# Nanobody design review: a Uma2 family endonuclease

The target is a Uma2 family endonuclease from Cyanophyceae, possibly a single domain of it.

Target sequence: MVVEVVSTNWDDDYYTKQGKYEGIGIPEYWVVDYLGLGAKKFTGNPKQPTISIYQLIDGEYQVTQFRSSDRILSATFPELNLTAEQIFQAGGLPT

Starting nanobody, numbered sequentially like the target: QVQLQESGGGLVQPGGSLRLSCAASGTSSSLIFMGWYRQAPGKERELVASILLESLKKYAESVEGRFTISRDNVKNTLYLQMNSLKPEDTAMYYCRDFNSNSWGQGTQVTVSS

A model of the two together, with the target as the first chain:
Amino acid sequence: MVVEVVSTNWDDDYYTKQGKYEGIGIPEYWVVDYLGLGAKKFTGNPKQPTISIYQLIDGEYQVTQFRSSDRILSATFPELNLTAEQIFQAGGLPT
Amino acid sequence: QVQLQESGGGLVQPGGSLRLSCAASGTSSSLIFMGWYRQAPGKERELVASILLESLKKYAESVEGRFTISRDNVKNTLYLQMNSLKPEDTAMYYCRDFNSNSWGQGTQVTVSS
């Protein structure tokens, strides 16, 4: 239920905020890295636009990463029928 | 599926304002990702603004600073506040739900002196 968009300070989103939200028990946390700015372990090799969804399971975040034509899977929004690229195209890029 | 109904269009002078509404009904799907498009005569339909949840808002360059997208989750209604309207904003405006790929019928906006 929290969504963050990655900027040049991407380590804040993937480390600091992730640990904070996990600690206070936010059930679901999204990191929308539409420029692929995060390190390769977050955005792939080669780097590409990535949505990371952290789900709180037994007090710990479990992450799933979605790229390109991957369909987004969200426990909060199980009816969601969108791919990562659909979100990137409509949400951030003029095309 | 989801049914969308736009309203709030009309004739307005340059520099004027309008607020468009898009009422959603039908299935109780979550309206997570929605947008406004417009189509002027003889042109292709173009994205004007989109909103993911209530926080990630994006705008076409031609409308940034003048238009504001918002939503009311209780009423399942999407809004477009249009300020400082210009003749080039004249178009049919459509609401879209990206998740269901549903479109409204459109509402006409005409900006004329």

All structures and binding effects described here were computed, and none was measured.

## 1. K58R

The K58R swap in CDR2 was predicted to improve binding, and this mutant became the reference. The binder's Lys58 had rested against the target's Gly91 and Gly92. Arginine instead packed on target Tyr34 and hydrogen-bonded to the Leu93 backbone. Its guanidinium group is well suited to exposed carbonyls, which probably outweighed a lost packing contact between binder Asn99 and target Asn81.

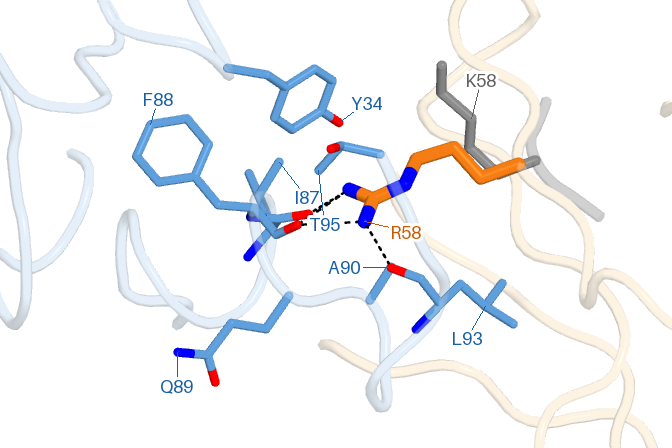
K58R near target Tyr34 and Leu93, with the old side chain gray, the new one orange and target residues blue. Here and below, any dashes link polar atoms that lie close in one sampled model; the text counts only contacts that most of the models share.

## 2. F33N

With F33N in CDR1, predicted affinity fell sharply. The binder's Phe33 had covered the target's Leu82, Ile87 and Ala90, and the mutant could not be placed reliably. A small polar amide is likely a poor partner for that nonpolar patch.

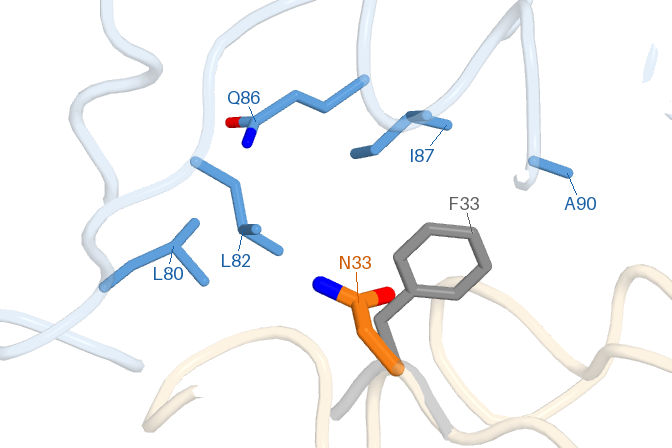
F33N overlaid on the reference pose, beside target Leu82, Ile87 and Ala90.

## 3. N99W

N99W, in CDR3, made the modelled interaction much weaker. The binder's Asn99 had hydrogen-bonded to the backbone of target Glu79 and Asn81 while touching Leu80. No trustworthy complex emerged with tryptophan, whose indole may be too bulky to approach this loop as closely.

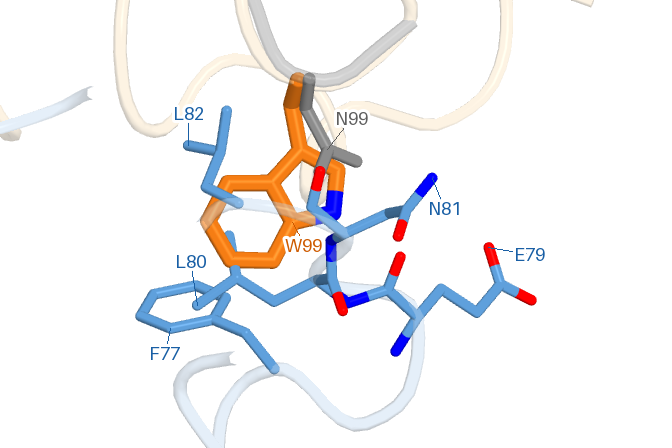
N99W overlaid on the reference pose, next to target Glu79, Leu80 and Asn81.

## 4. S55P and N99Y

Pairing S55P in CDR2 with N99Y had a strongly negative predicted effect and left the binding mode uncertain. The binder's Ser55 had touched target Val3, and proline could have distorted the CDR2 backbone. Tyrosine again put a large ring where asparagine had bonded to the target loop. Either swap could have been responsible.

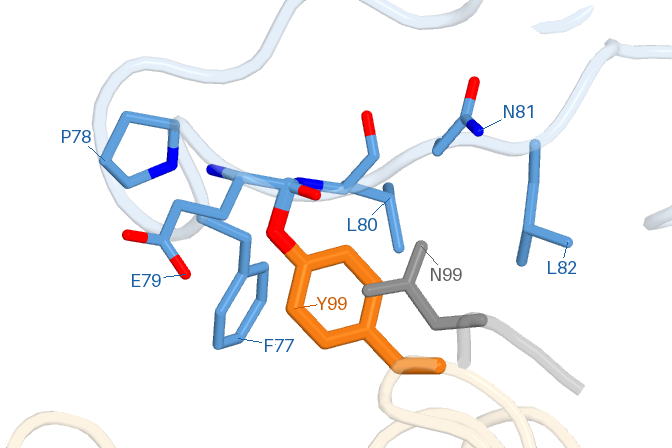
N99Y alongside target Glu79, Leu80 and Asn81.

## 5. F33L

F33L left predicted affinity about the same, so the reference kept Phe33. Leucine covered the same target residues, Leu82, Ile87 and Ala90. Among the shifts elsewhere, binder Ser30 gained a backbone hydrogen bond to target Glu79, and binder Leu47 lost touch with target Ala90. Set beside F33N, this suggested that the patch needed a hydrophobic partner, though not necessarily a ring.

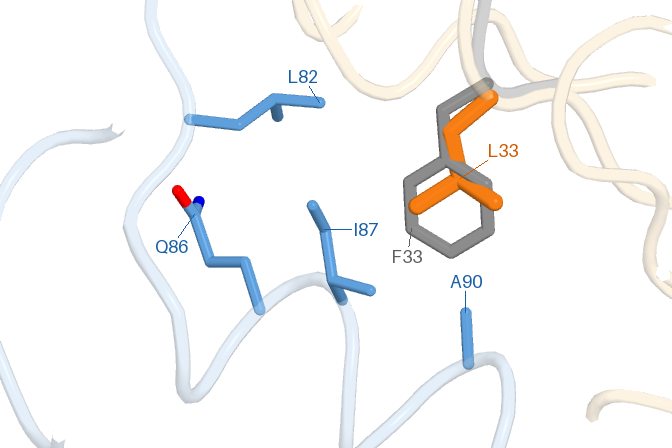
F33L with target Leu82, Ile87 and Ala90.

## 6. L56V

The predicted effect of L56V in CDR2 was neutral, and the swap was not retained. Like the binder's Leu56, valine packed on target Val5 and Tyr34. It also reached target Val3, as did binder Leu53. A shorter hydrophobic side chain seemed acceptable on these strands, but the added contacts brought no clear benefit.

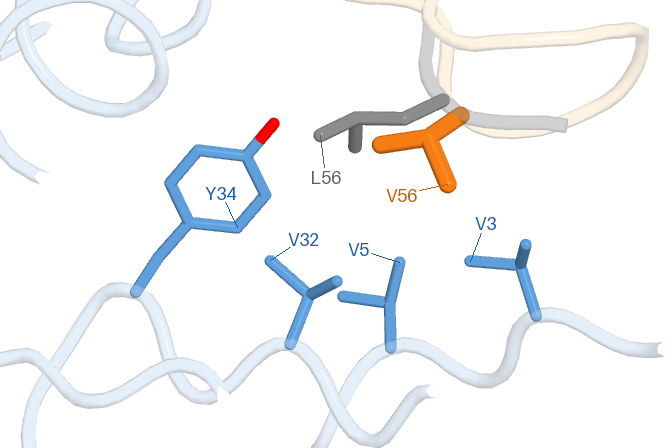
L56V among target Val3, Val5 and Tyr34.

## 7. L52I and R58A

Together, the CDR2 swaps L52I and R58A were predicted to impair binding. The binder's Leu52 had lain against target Trp30 and Ile87, while its Arg58 had engaged Tyr34 and the Leu93 backbone. Alanine cannot supply that side-chain hydrogen bond, and isoleucine branches differently from leucine. With no dependable pose, the two effects could not be separated.

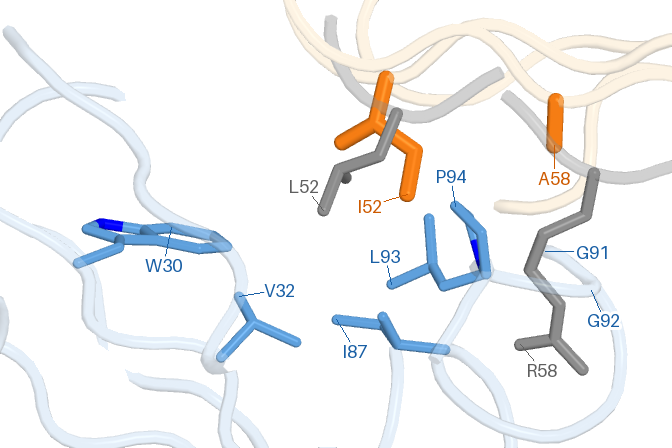
L52I and R58A, with target Trp30, Ile87 and Leu93.

## 8. R58M

The modelled interaction got weaker with R58M. Methionine touched only target Gly91, giving up arginine's packing on Tyr34 and its bond to the Leu93 backbone. Since methionine is also long and flexible, reach alone appeared insufficient, and the hydrogen-bonding tip probably mattered.

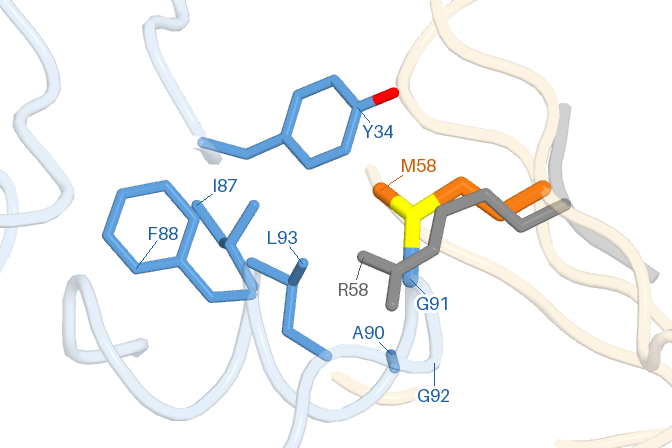
R58M near target Tyr34, Gly91 and Leu93.

## 9. L56Y

L56Y produced essentially no change in predicted binding, and Leu56 stayed in the reference. Tyrosine kept the contacts with target Val5 and Tyr34 and extended to target Val32 and Ile87, while binder Phe98 settled against target Leu82. The site evidently had room for a ring. The contacts do not explain why the wider coverage gained nothing.

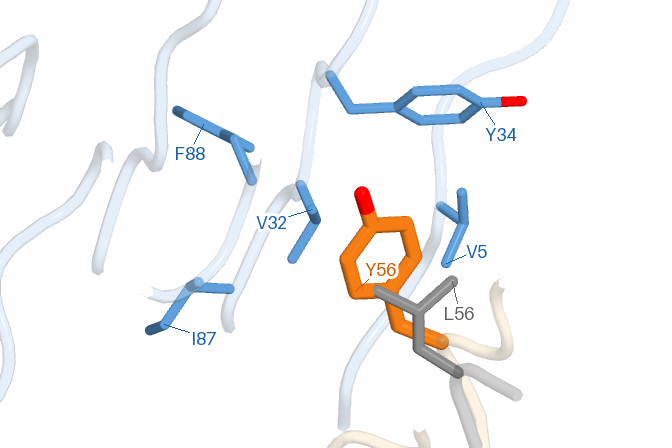
L56Y with target Val5, Val32, Tyr34 and Ile87.

## 10. L56R

Predicted affinity fell steeply with L56R, and no convincing complex was obtained. The swap brought a positive charge to where leucine had packed on target Val5 and Tyr34. Because tyrosine had been tolerated, the cost of burying that charge was a likelier cause than size.

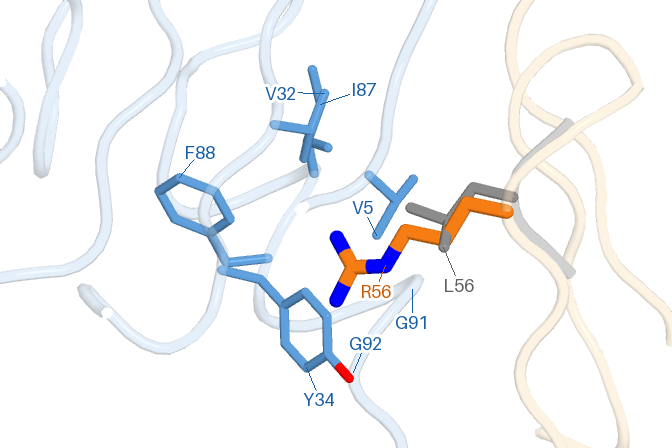
L56R facing target Val5, Val32 and Tyr34.

## 11. L56N and F98Y

The mutant carrying L56N and the CDR3 swap F98Y was predicted to bind more weakly, and its placement was unresolved. Asparagine replaced the hydrophobic contact with target Val5 and Tyr34, whereas the binder's Phe98 had only grazed target Leu82. That made L56N the more plausible cause, although neither swap was tested alone.

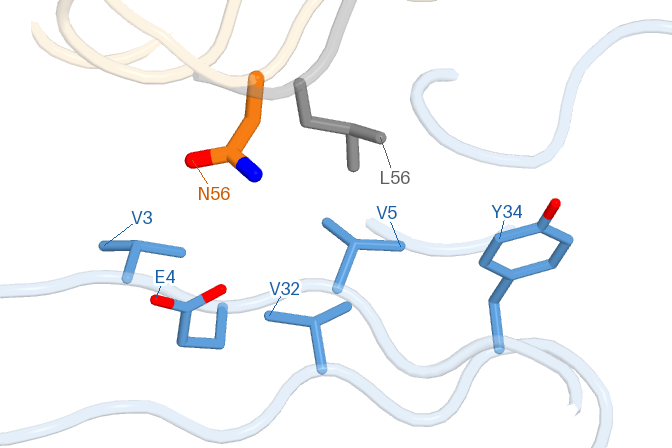
L56N beside target Val5 and Tyr34.

## 12. L52I

On its own, L52I had a negative predicted effect. Leucine had packed on target Trp30 and Ile87, but isoleucine lost Trp30 and only brushed Ile87. New packing between binder Arg58 and target Leu93 did not compensate. The two side chains are isomers, so shape probably made the difference, and this swap may also have contributed in mutant 7.

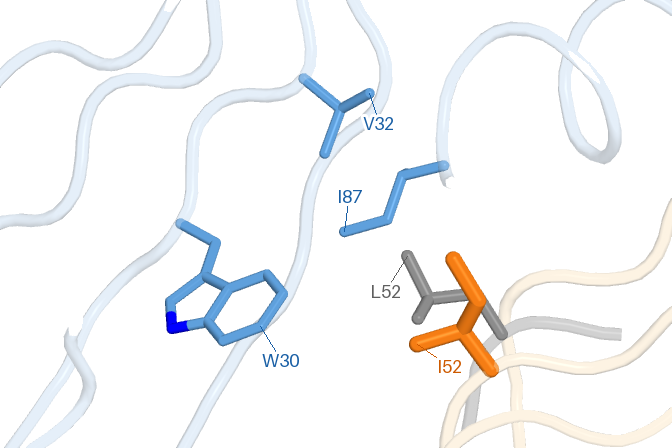
L52I with target Trp30, Val32 and Ile87.

## 13. N99S

N99S raised predicted affinity and was carried into the reference. Serine kept the hydrogen bond to the backbone of target Asn81, dropped the one to Glu79, and packed on Leu82 instead of Leu80.

Elsewhere, binder Ile32 gained target Trp30, binder Phe33 gained target Gln86, and binder Leu53 moved from target Phe77 to Val3, while binder Arg58 left target Tyr34. A smaller polar residue may have let the nanobody seat better, consistent with the poor results for large rings here.

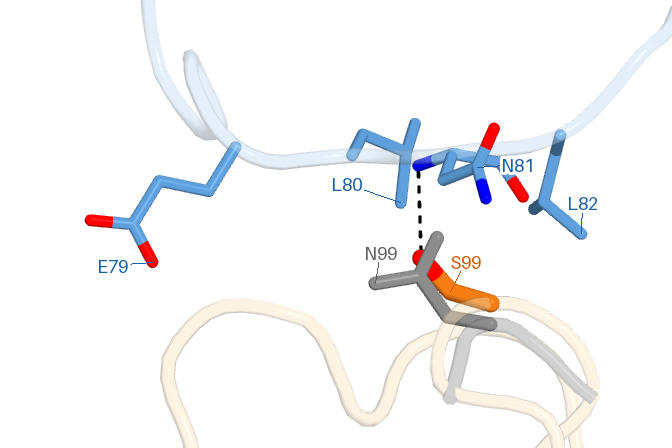
N99S next to target Glu79, Leu80, Asn81 and Leu82.

## 14. F33N

Repeated on the new reference, F33N was again predicted to impair binding severely. The binder's Phe33 had by now been packing on target Leu82, Gln86, Ile87 and Ala90, and the mutant had no credible pose. Ser99 did not appear to relieve the need for hydrophobic cover on this patch.

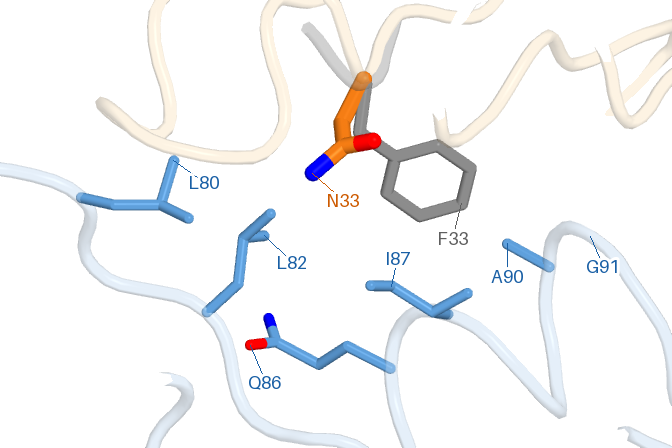
F33N overlaid on the reference pose, near target Leu82, Gln86, Ile87 and Ala90.

## 15. F33Q and F98H

Combining F33Q with F98H made the modelled interaction far weaker and its geometry unreliable. Glutamine put another amide on the patch around target Leu82 and Ile87, while histidine replaced a ring that had only skimmed target Asn81 and Leu82. The F33N results pointed toward position 33, but histidine could have added to the loss.

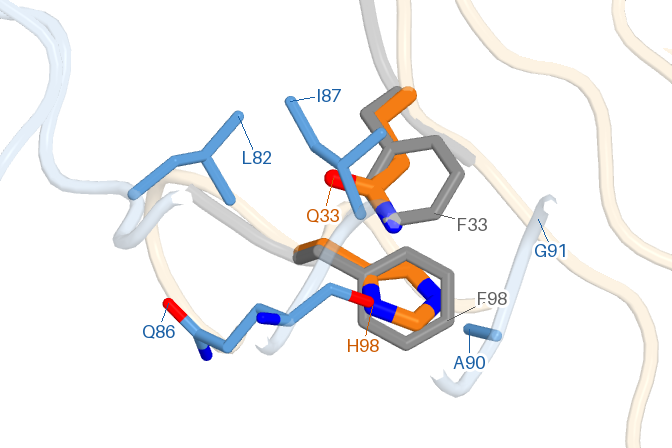
F33Q and F98H overlaid on the reference pose, with target Leu82, Ile87 and Ala90.

## 16. S29F

For S29F in CDR1, the predicted effect was negative. Serine had made marginal contact with target Phe77, and phenylalanine did little more with Glu79. Binder Leu53 shifted from target Val3 back to Phe77, binder Ile32 lost target Trp30, and binder Ser55 lost a hydrogen bond to the target's Val3 backbone. The ring seemed to disturb the fit without finding a surface of its own.

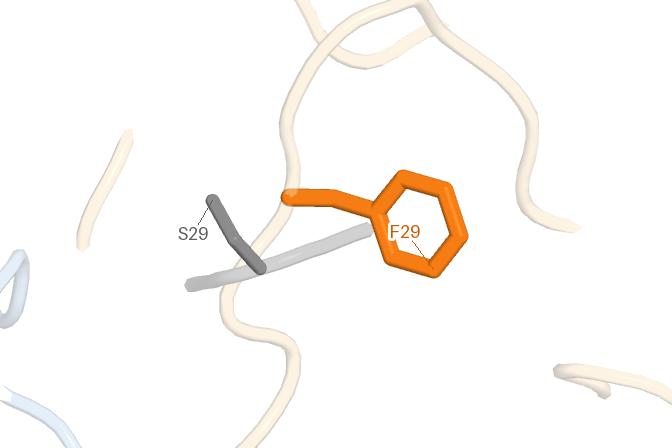
S29F, with the reference binder overlaid on the mutant's pose and no target residue close enough to draw.

## 17. L56W and F98L

L56W with F98L was predicted to improve binding, and both swaps entered the reference. Tryptophan kept leucine's contacts with target Val5 and Tyr34 and added target Val32. The binder's Leu98 packed on target Gly91, whereas Phe98 had sat loosely by Asn81 and Leu82.

The framework also joined in. Binder Tyr37 hydrogen-bonded to the target's Gly91 backbone and, with binder Arg45, packed on target Leu93, although binder Ser55 lost its bond to target Val3. This broader interface may explain the gain, which cannot be assigned to either swap alone.

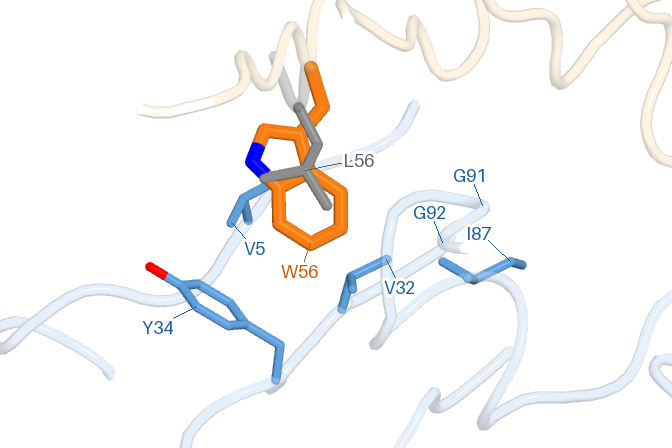
L56W with target Val5, Val32 and Tyr34.

## 18. S30N and S50M

Predicted affinity dropped greatly with S30N in CDR1 and S50M in CDR2, and no clear binding mode remained. The binder's Ser30 had touched target Phe77, and its Ser50 had hydrogen-bonded to the target's Ala90 backbone. Methionine lacks the hydroxyl and needs more room, making it a reasonable suspect, but the swaps were not separated.

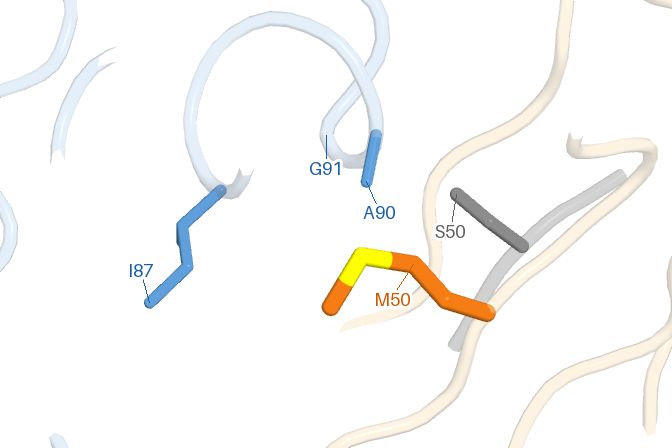
S50M near target Ile87, Ala90 and Gly91.

## 19. I32V

The modelled interaction got stronger with I32V in CDR1, and the swap was kept. Valine held on to target Phe77 and Leu80 but gave up isoleucine's contact with Trp30. Meanwhile, binder Leu52 gained packing on target Ile87, and binder Ser55 on target Val3. Trimming a methyl group may have let CDR2 settle closer.

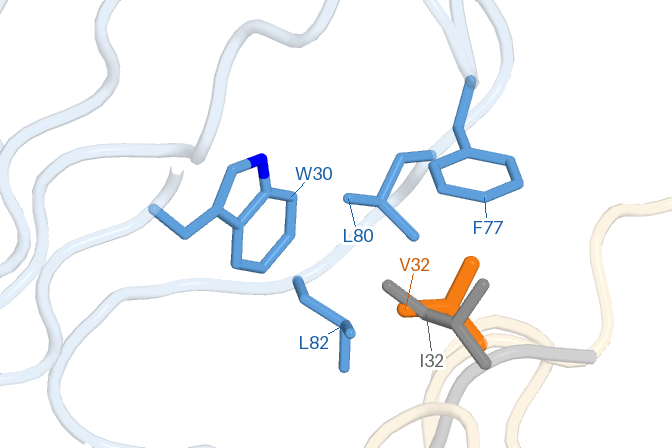
I32V among target Trp30, Phe77 and Leu80.

## The final design and what the target favors

The best design overall was mutant 19, carrying I32V, L56W, K58R, F98L and N99S. It was predicted to bind far better than the starting nanobody, and its interface was modelled with confidence.

Final sequence: QVQLQESGGGLVQPGGSLRLSCAASGTSSSLVFMGWYRQAPGKERELVASILLESWKRYAESVEGRFTISRDNVKNTLYLQMNSLKPEDTAMYYCRDLSSNSWGQGTQVTVSS

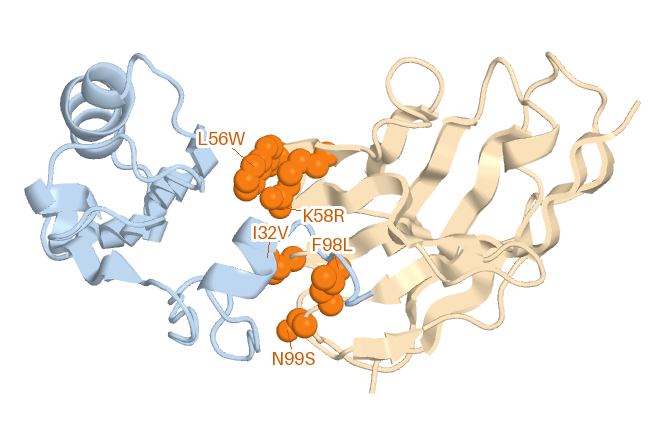
The final complex, with the target pale blue, the binder pale orange and side chains that differ from the start shown as orange spheres.

The predictions favored a well-fitted hydrophobic core. Binder position 33 needed phenylalanine or leucine over target Leu82, Ile87 and Ala90. Position 52 preferred leucine to isoleucine against target Trp30 and Ile87, and position 32 preferred valine against target Phe77 and Leu80. Position 56, facing target Val5, Val32 and Tyr34, accepted aliphatic or aromatic residues, with tryptophan improving the prediction in combination with Leu98.

Around that core, the models favored hydrogen bonds to the target's backbone. Binder Ser99 bonded to Asn81, Ser50 to Ala90 and Tyr37 to Gly91. Arg58 finished bonded to Ile87 and Phe88, so its donor group may matter more than any particular partner. Binder framework residues Tyr37, Arg45, Leu47 and Trp103 covered the target loop from Ala90 to Leu93, though none was varied.

The predictions argued against amides at binder position 33, arginine at 56, methionine at 58, and large rings at 29 or 99. Asparagine at 56 and methionine at 50 were also suspect, on the weaker evidence of paired swaps.